Engineer: The site offers exposed strands, hydrophobic patches and scattered charges, so a binder has to cover greasy surface without stranding polar groups. The target is the beta subunit of phenylalanyl-tRNA synthetase from Mycoplasmatota, possibly just one domain of it.

The target sequence: MILVHKLSNQFKNCTLLSIDTRVKITQKITIENYLFLFDDQGNVGSINVFDDEDILSASEKRFFSLNEHLSNKVKAKATQANLKINDSKKFVYVEILKREVHPKSEKLFVLTLSDGQKEFQVVTNTLDSTEGKVVLVALPGSITALGAEILEGKMLDVTSSGMLVGYSSLGFAQEGLVFGSLENIGKEFQI

The starting minibinder, 65 residues long: MFLRVFDEDEGTILFKMDPEEFSKLIKKLIKENGPNTRFIVVFDDGSTKKVTAKEFLKLLEELMK

A model of the two together, with the target as the first chain:
């Protein structure tokens, strides 16, 4: 999933494409109206796109996911520049298998999550993230509507491999976590 | 060096970009919208600075030296 931010009204017709926020940007290259930002291994982190009407008209939202057609166009341009796009899942429905109070803070919980293929853990302060529920998680490499980069890290010495996602993190006016059902597990949420 | 920049008034993300390219964009912005657009600049050490477009242009020129 490639994520798009339409920039502020001062920078009309410009978009930021976020590929993988884990990539440490050290280099840039311009191919037509695309400014690729990448690491020493040729992995694309993000792309600044100027005056691309296909991308601008793809959604009325300021924060959205590219469709398959436009994603393939972007990947083709990256290949032309000998760059690599890791088109990983960003927002995935997961089941909460287990919830434990964090060993170092009673205000935090350590969740064991499943996407139907693998288990991983996330640290959260949310209270309604109870066992048996299906929730949306932002995986490492993701970015939110307000530009928060999601990375794997430690919260008080406990590894957290993502962030539980509320509607506001996706740019919607609704409050609260995005919940799903069992048939959603492992599926990606499109914006 | 690649800066992360946010529009303070709209609370929206802006480009990740180097100082030379930001300088070009900010010069155009000042001509079109004046010098008072507000930004939040995030530096490599995680520190932030609130700047107007005019102040940002001066900062960018210093970073290019």

Analyst: Every structure and binding outcome here is an in silico prediction, not a measurement. Each trial modifies the incumbent, the best design so far, and is compared with it.

Engineer: What happens with E10→I? The binder's loop residue E10 forms a salt bridge with target R62, touches S8 and hydrogen-bonds to the N9 backbone.

Analyst: It is predicted to be severely damaging, and the starting design stays. No reliable pose emerges. Isoleucine can make neither polar interaction, which probably explains the loss.

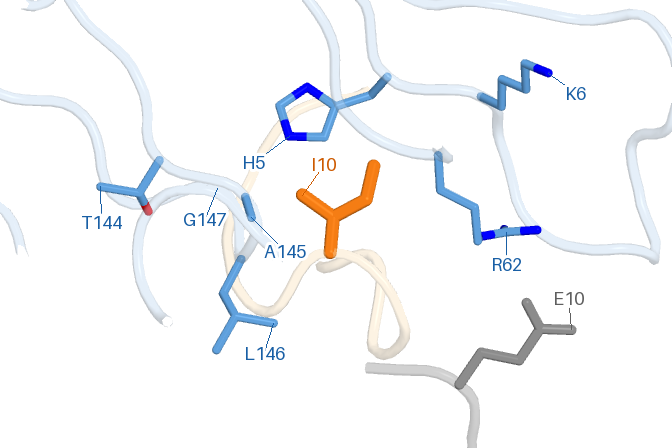
E10→I laid onto the earlier pose near target K6, R62 and L146, with the old side chain gray, the new one orange and target residues blue. Here and below, any dashes link polar atoms that lie close in one sampled model; the discussion ignores those that don't recur across predictions.

Engineer: And F2→K with D7→N? The binder's F2, in a loop, lies against target I25, T26, Q27, K28 and L37. D7, on the first strand, hydrogen-bonds to target S8.

Analyst: The pair badly underperforms in silico and is dropped. The model cannot place it with confidence. Swapping a well-packed ring for a positive charge near target K28 looks costly, but D7→N may contribute.

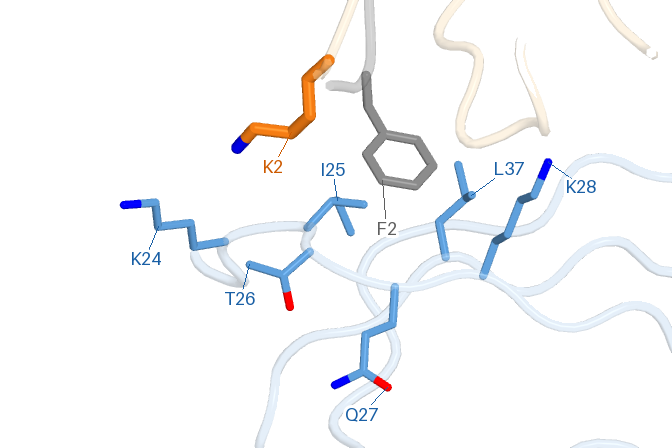
F2→K laid onto the earlier pose, beside target I25, T26, Q27, K28 and L37.

Engineer: Next comes K16→I with F22→L. On the binder's second strand, K16 makes a backbone hydrogen bond to target N48 and a salt bridge with E149. F22, in the first helix, has no lasting target contact.

Analyst: This is predicted to be strongly advantageous and becomes the incumbent. I16 keeps the backbone bond and settles against target L37, while L22 stays off the interface. Binder E20 also gains a salt bridge with target K28, though F15 loses some packing. Hydrophobic cover may be worth more here than the lysine's charge, but neither mutation is tested alone.

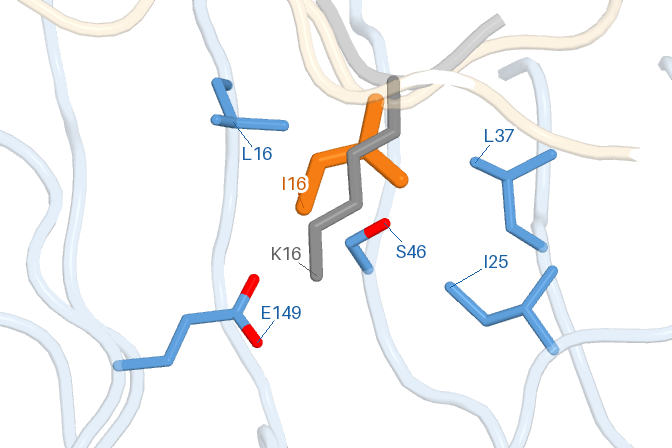
K16→I among target L16, I25, L37, S46 and E149.

Engineer: What about E21→N with T37→E? The binder's helical E21 touches target L35 and pairs with K28. Its loop residue T37 only grazes target Q10.

Analyst: Together they outperform the incumbent in silico, and both are carried forward. N21 keeps the L35 contact, and E37 hydrogen-bonds to Q10. Losing the salt bridge may cost little because binder D18 and E20 also pair with K28. Either mutation could supply the gain.

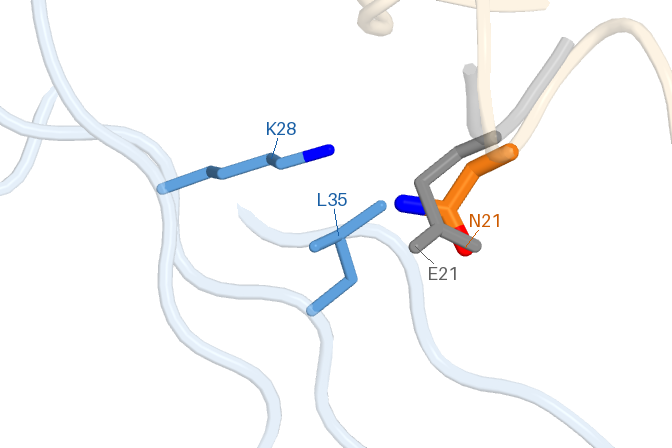
E21→N beside target K28 and L35.

Engineer: How does G34→R fare? That binder loop glycine has no regular contact with the target.

Analyst: It is predicted to be tolerated, with essentially no change, so the incumbent stands. The arginine just brushes target Q10, presumably too lightly to matter.

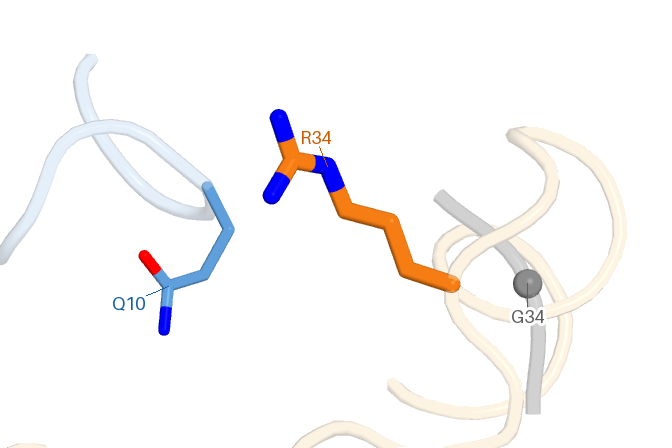
G34→R near target Q10.

Engineer: Take I16→V with N21→W. The binder's I16 rests on target L16 and L37 and bonds to N48 through its backbone. N21 sits against target L35.

Analyst: The prediction is very damaging, and neither is kept. Without a trustworthy pose the cause is uncertain. Valine may cover the leucines less well, tryptophan may be too bulky, or both.

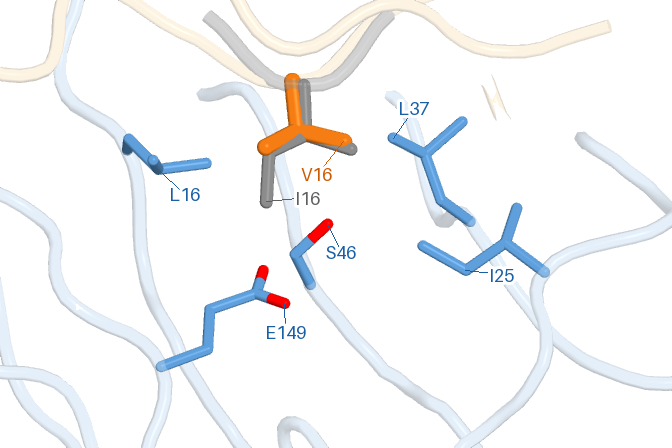
I16→V with target L16, I25, L37, S46 and E149.

Engineer: And T12→R? T12, on the binder's second strand, hardly reaches target L146.

Analyst: It outperforms in silico and joins the incumbent. R12 hydrogen-bonds to the backbones of target K6 and R62, and lies along R62 and L146. That brings two positive charges close, but the extra packing and hydrogen bonds apparently outweigh the repulsion.

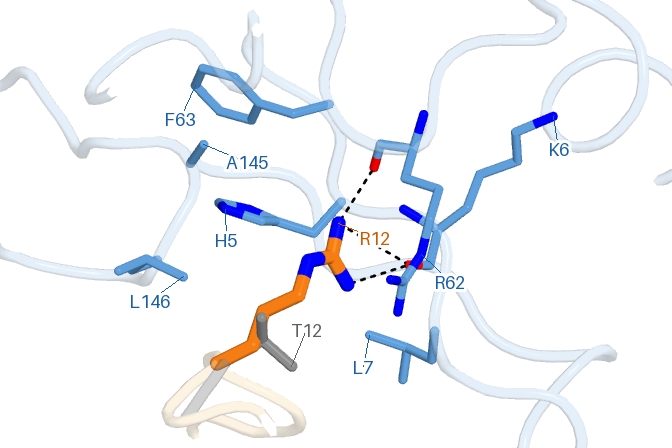
T12→R among target K6, L7, R62, F63 and L146.

Engineer: Now G11→F with L25→W. The binder's G11, on the second strand, skims target L146, and L25, in the first helix, leans on target F50.

Analyst: That combination is predicted to be damaging and is set aside. The new phenylalanine still only skims L146. W25 reaches target F11 as well as F50, and binder M17 picks up F50. These added contacts do not explain the decline; strain from replacing glycine or fitting a large ring is possible.

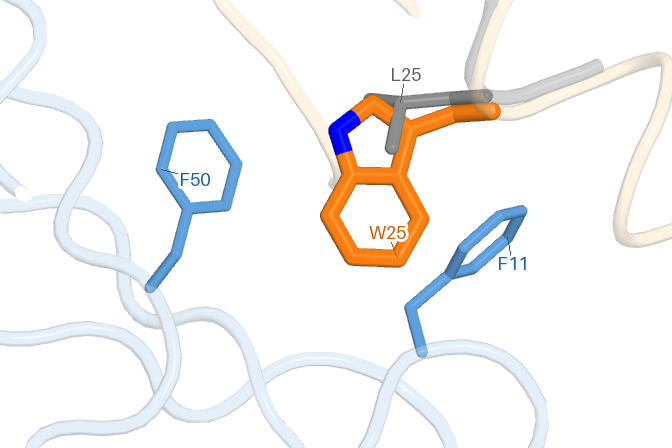
L25→W beside target F11 and F50.

Engineer: What of F2→Y with F39→R? Binder F2 still covers target I25 through K28 and L37, while F39, on the third strand, contacts target F11.

Analyst: In silico it underperforms heavily, so both phenylalanines stay. No dependable pose is found. Tyrosine adds a hydroxyl to a close-packed spot, and arginine brings charge to an aromatic contact. Either could be responsible.

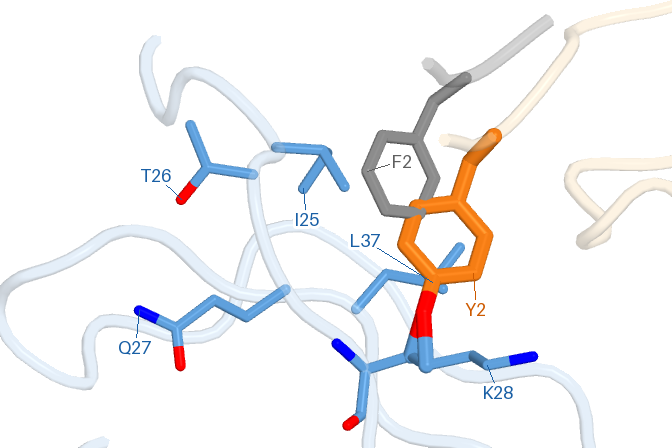
F2→Y beside target I25, T26, Q27, K28 and L37.

Engineer: Consider E10→D with M17→V. Binder E10 pairs with target R62, and M17, on the second strand, lies on target L35 and N48.

Analyst: A large predicted loss makes this a damaging pair, and it is discarded. D10 loses the salt bridge, and V17 only grazes L35, L37 and N48. Binder I13 also loses its backbone hydrogen bond with target L146. Both replacements are shorter, so lost reach is a plausible cause, though the blame cannot be divided.

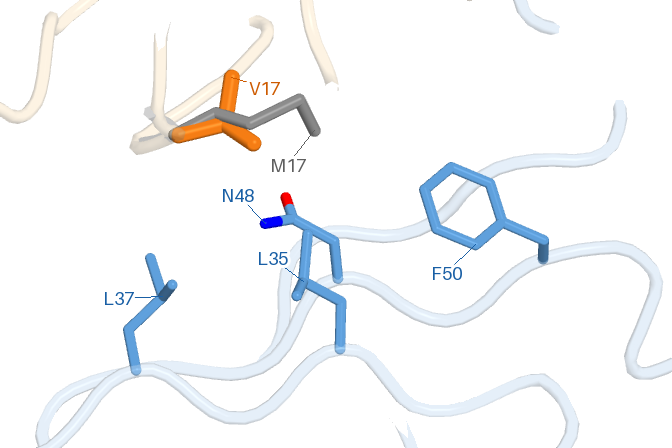
M17→V near target L35, L37, N48 and F50.

Engineer: How about F15→R with L25→H? The binder's F15, on the second strand, sits against target L7 and F11, and L25 against F50.

Analyst: This variant falls far below the incumbent in silico and goes no further. R15 hydrogen-bonds to target N48 and touches F11 and C14, but leaves L7. H25 contacts target F11 and F50, while binder L29 and F39 both lose F11. Polar replacements seem to disrupt the hydrophobic cluster around that target ring.

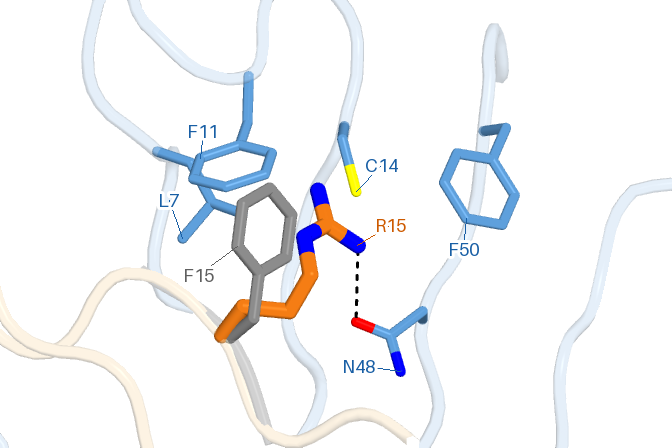
F15→R among target L7, F11, C14, N48 and F50.

Engineer: Then N21→Y with E37→Q? Binder N21 touches target L35, and E37 hydrogen-bonds to target Q10.

Analyst: The two are predicted to be highly damaging, and the incumbent holds. Q37 retains the bond to Q10, whereas Y21 makes only glancing contact with target K28, L35 and F50. Binder R12 loses its bond to the target R62 backbone, and I13 its bond to L146. The tyrosine may shift the binder, but this trial cannot isolate it.

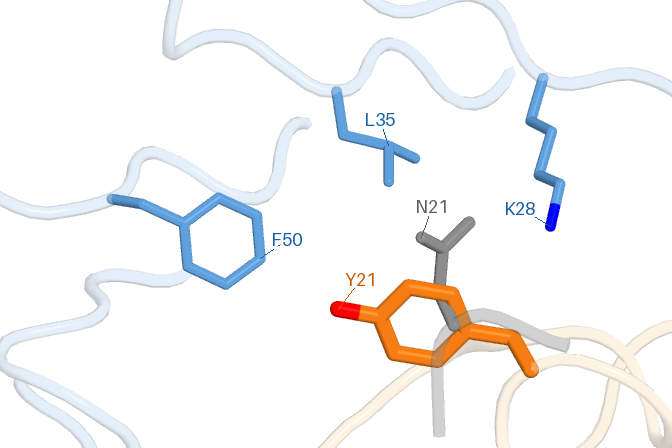
N21→Y, from the paired mutation, near target K28, L35 and F50.

Engineer: What does E37→D do? It shortens the binder side chain that hydrogen-bonds to target Q10.

Analyst: It is predicted to be tolerated, about level with the incumbent, which keeps E37. D37 scarcely reaches Q10, suggesting that this hydrogen bond contributes little.

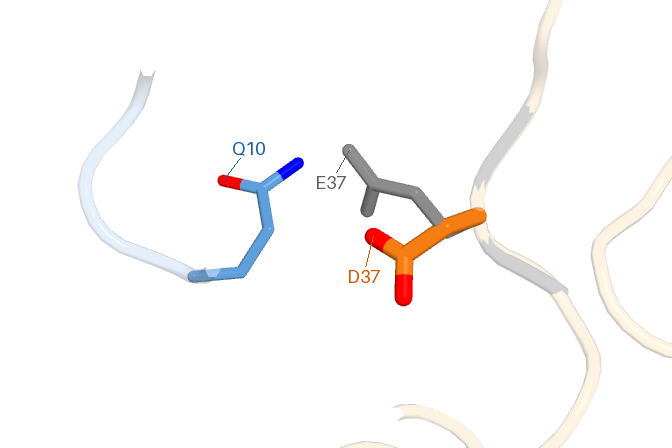
E37→D beside target Q10.

Engineer: And N21→Y alone, replacing the binder asparagine against target L35?

Analyst: It underperforms by a wide margin in silico, so N21 stays. Y21 does contact L35, but binder I13, L14 and M17 lose their packing against target L146, F11 and N48, respectively. A large ring here probably unseats the second strand. This mutation could account for the loss seen with E37→Q, and it fits the tryptophan result too.

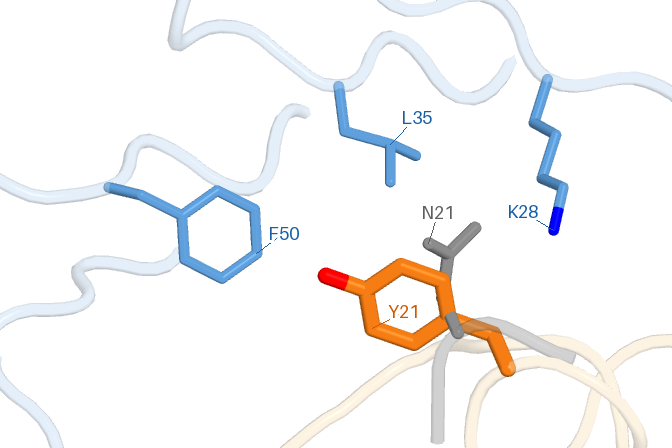
N21→Y alone, near target K28, L35 and F50.

Engineer: What about F6→V with R12→M? F6, on the binder's first strand, covers target G147. R12 bonds to the target K6 and R62 backbones and lies along R62 and L146.

Analyst: Predicted binding suffers greatly from this damaging pair, and neither is adopted. V6 has no stable target contact. M12 still touches R62, but its side chain cannot donate hydrogen bonds, and binder I13 loses both its packing and its backbone bond with target L146. Both mutations plausibly loosen this edge of the interface.

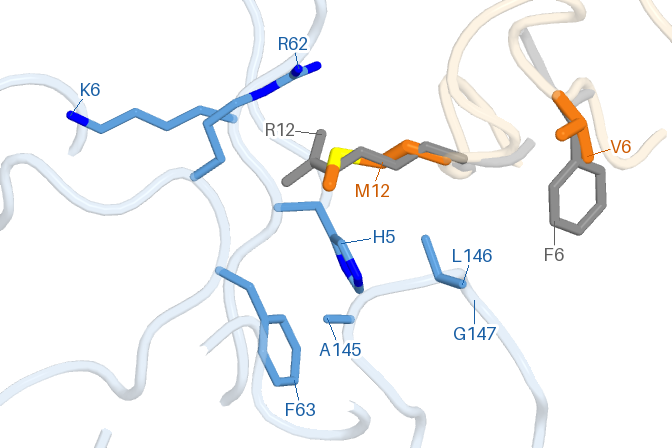
R12→M and F6→V near target K6, R62, L146 and G147.

Engineer: Which design comes out best overall?

Analyst: The one carrying K16→I, F22→L, E21→N, T37→E and T12→R. It far outperforms the start in silico, and its interface is modelled with confidence.

Its sequence: MFLRVFDEDEGRILFIMDPENLSKLIKKLIKENGPNERFIVVFDDGSTKKVTAKEFLKLLEELMK

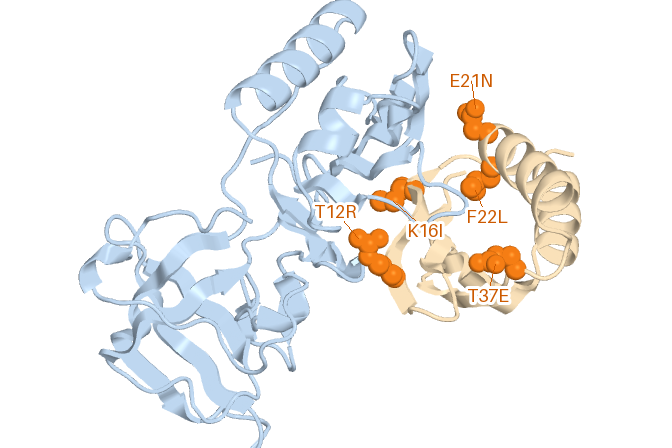
The whole final complex, with the target pale blue, the binder pale orange and side chains that differ from the start as orange spheres.

Engineer: So what does this target want from a binder?

Analyst: The predictions favor a largely hydrophobic second strand, secured by backbone hydrogen bonds from binder I13 to target L146 and from binder I16 to target N48. I16 covers target L16 and L37, and M17 reaches L35. Binder L14, F15, L29 and F39 gather around target F11, with L25 on F50. Phenylalanines at binder positions 2 and 6 cover the target's I25 and G147 regions. Much of this evidence comes from paired mutations, so individual contributions remain uncertain.

Around that core, they favor polar side chains with enough reach: glutamate at binder position 10 for target R62, and arginine at 12 for the nearby backbone. Binder R4 pairs with target E149, and D18 and E20 with K28. Positions 34 and 37 appear more forgiving.

The clearest things to avoid are isoleucine at binder position 10 and a bulky ring at 21. Paired trials also argue against charging the aromatic contacts at 2, 15 and 39, or shortening the side chains at 6, 10, 16 and 17.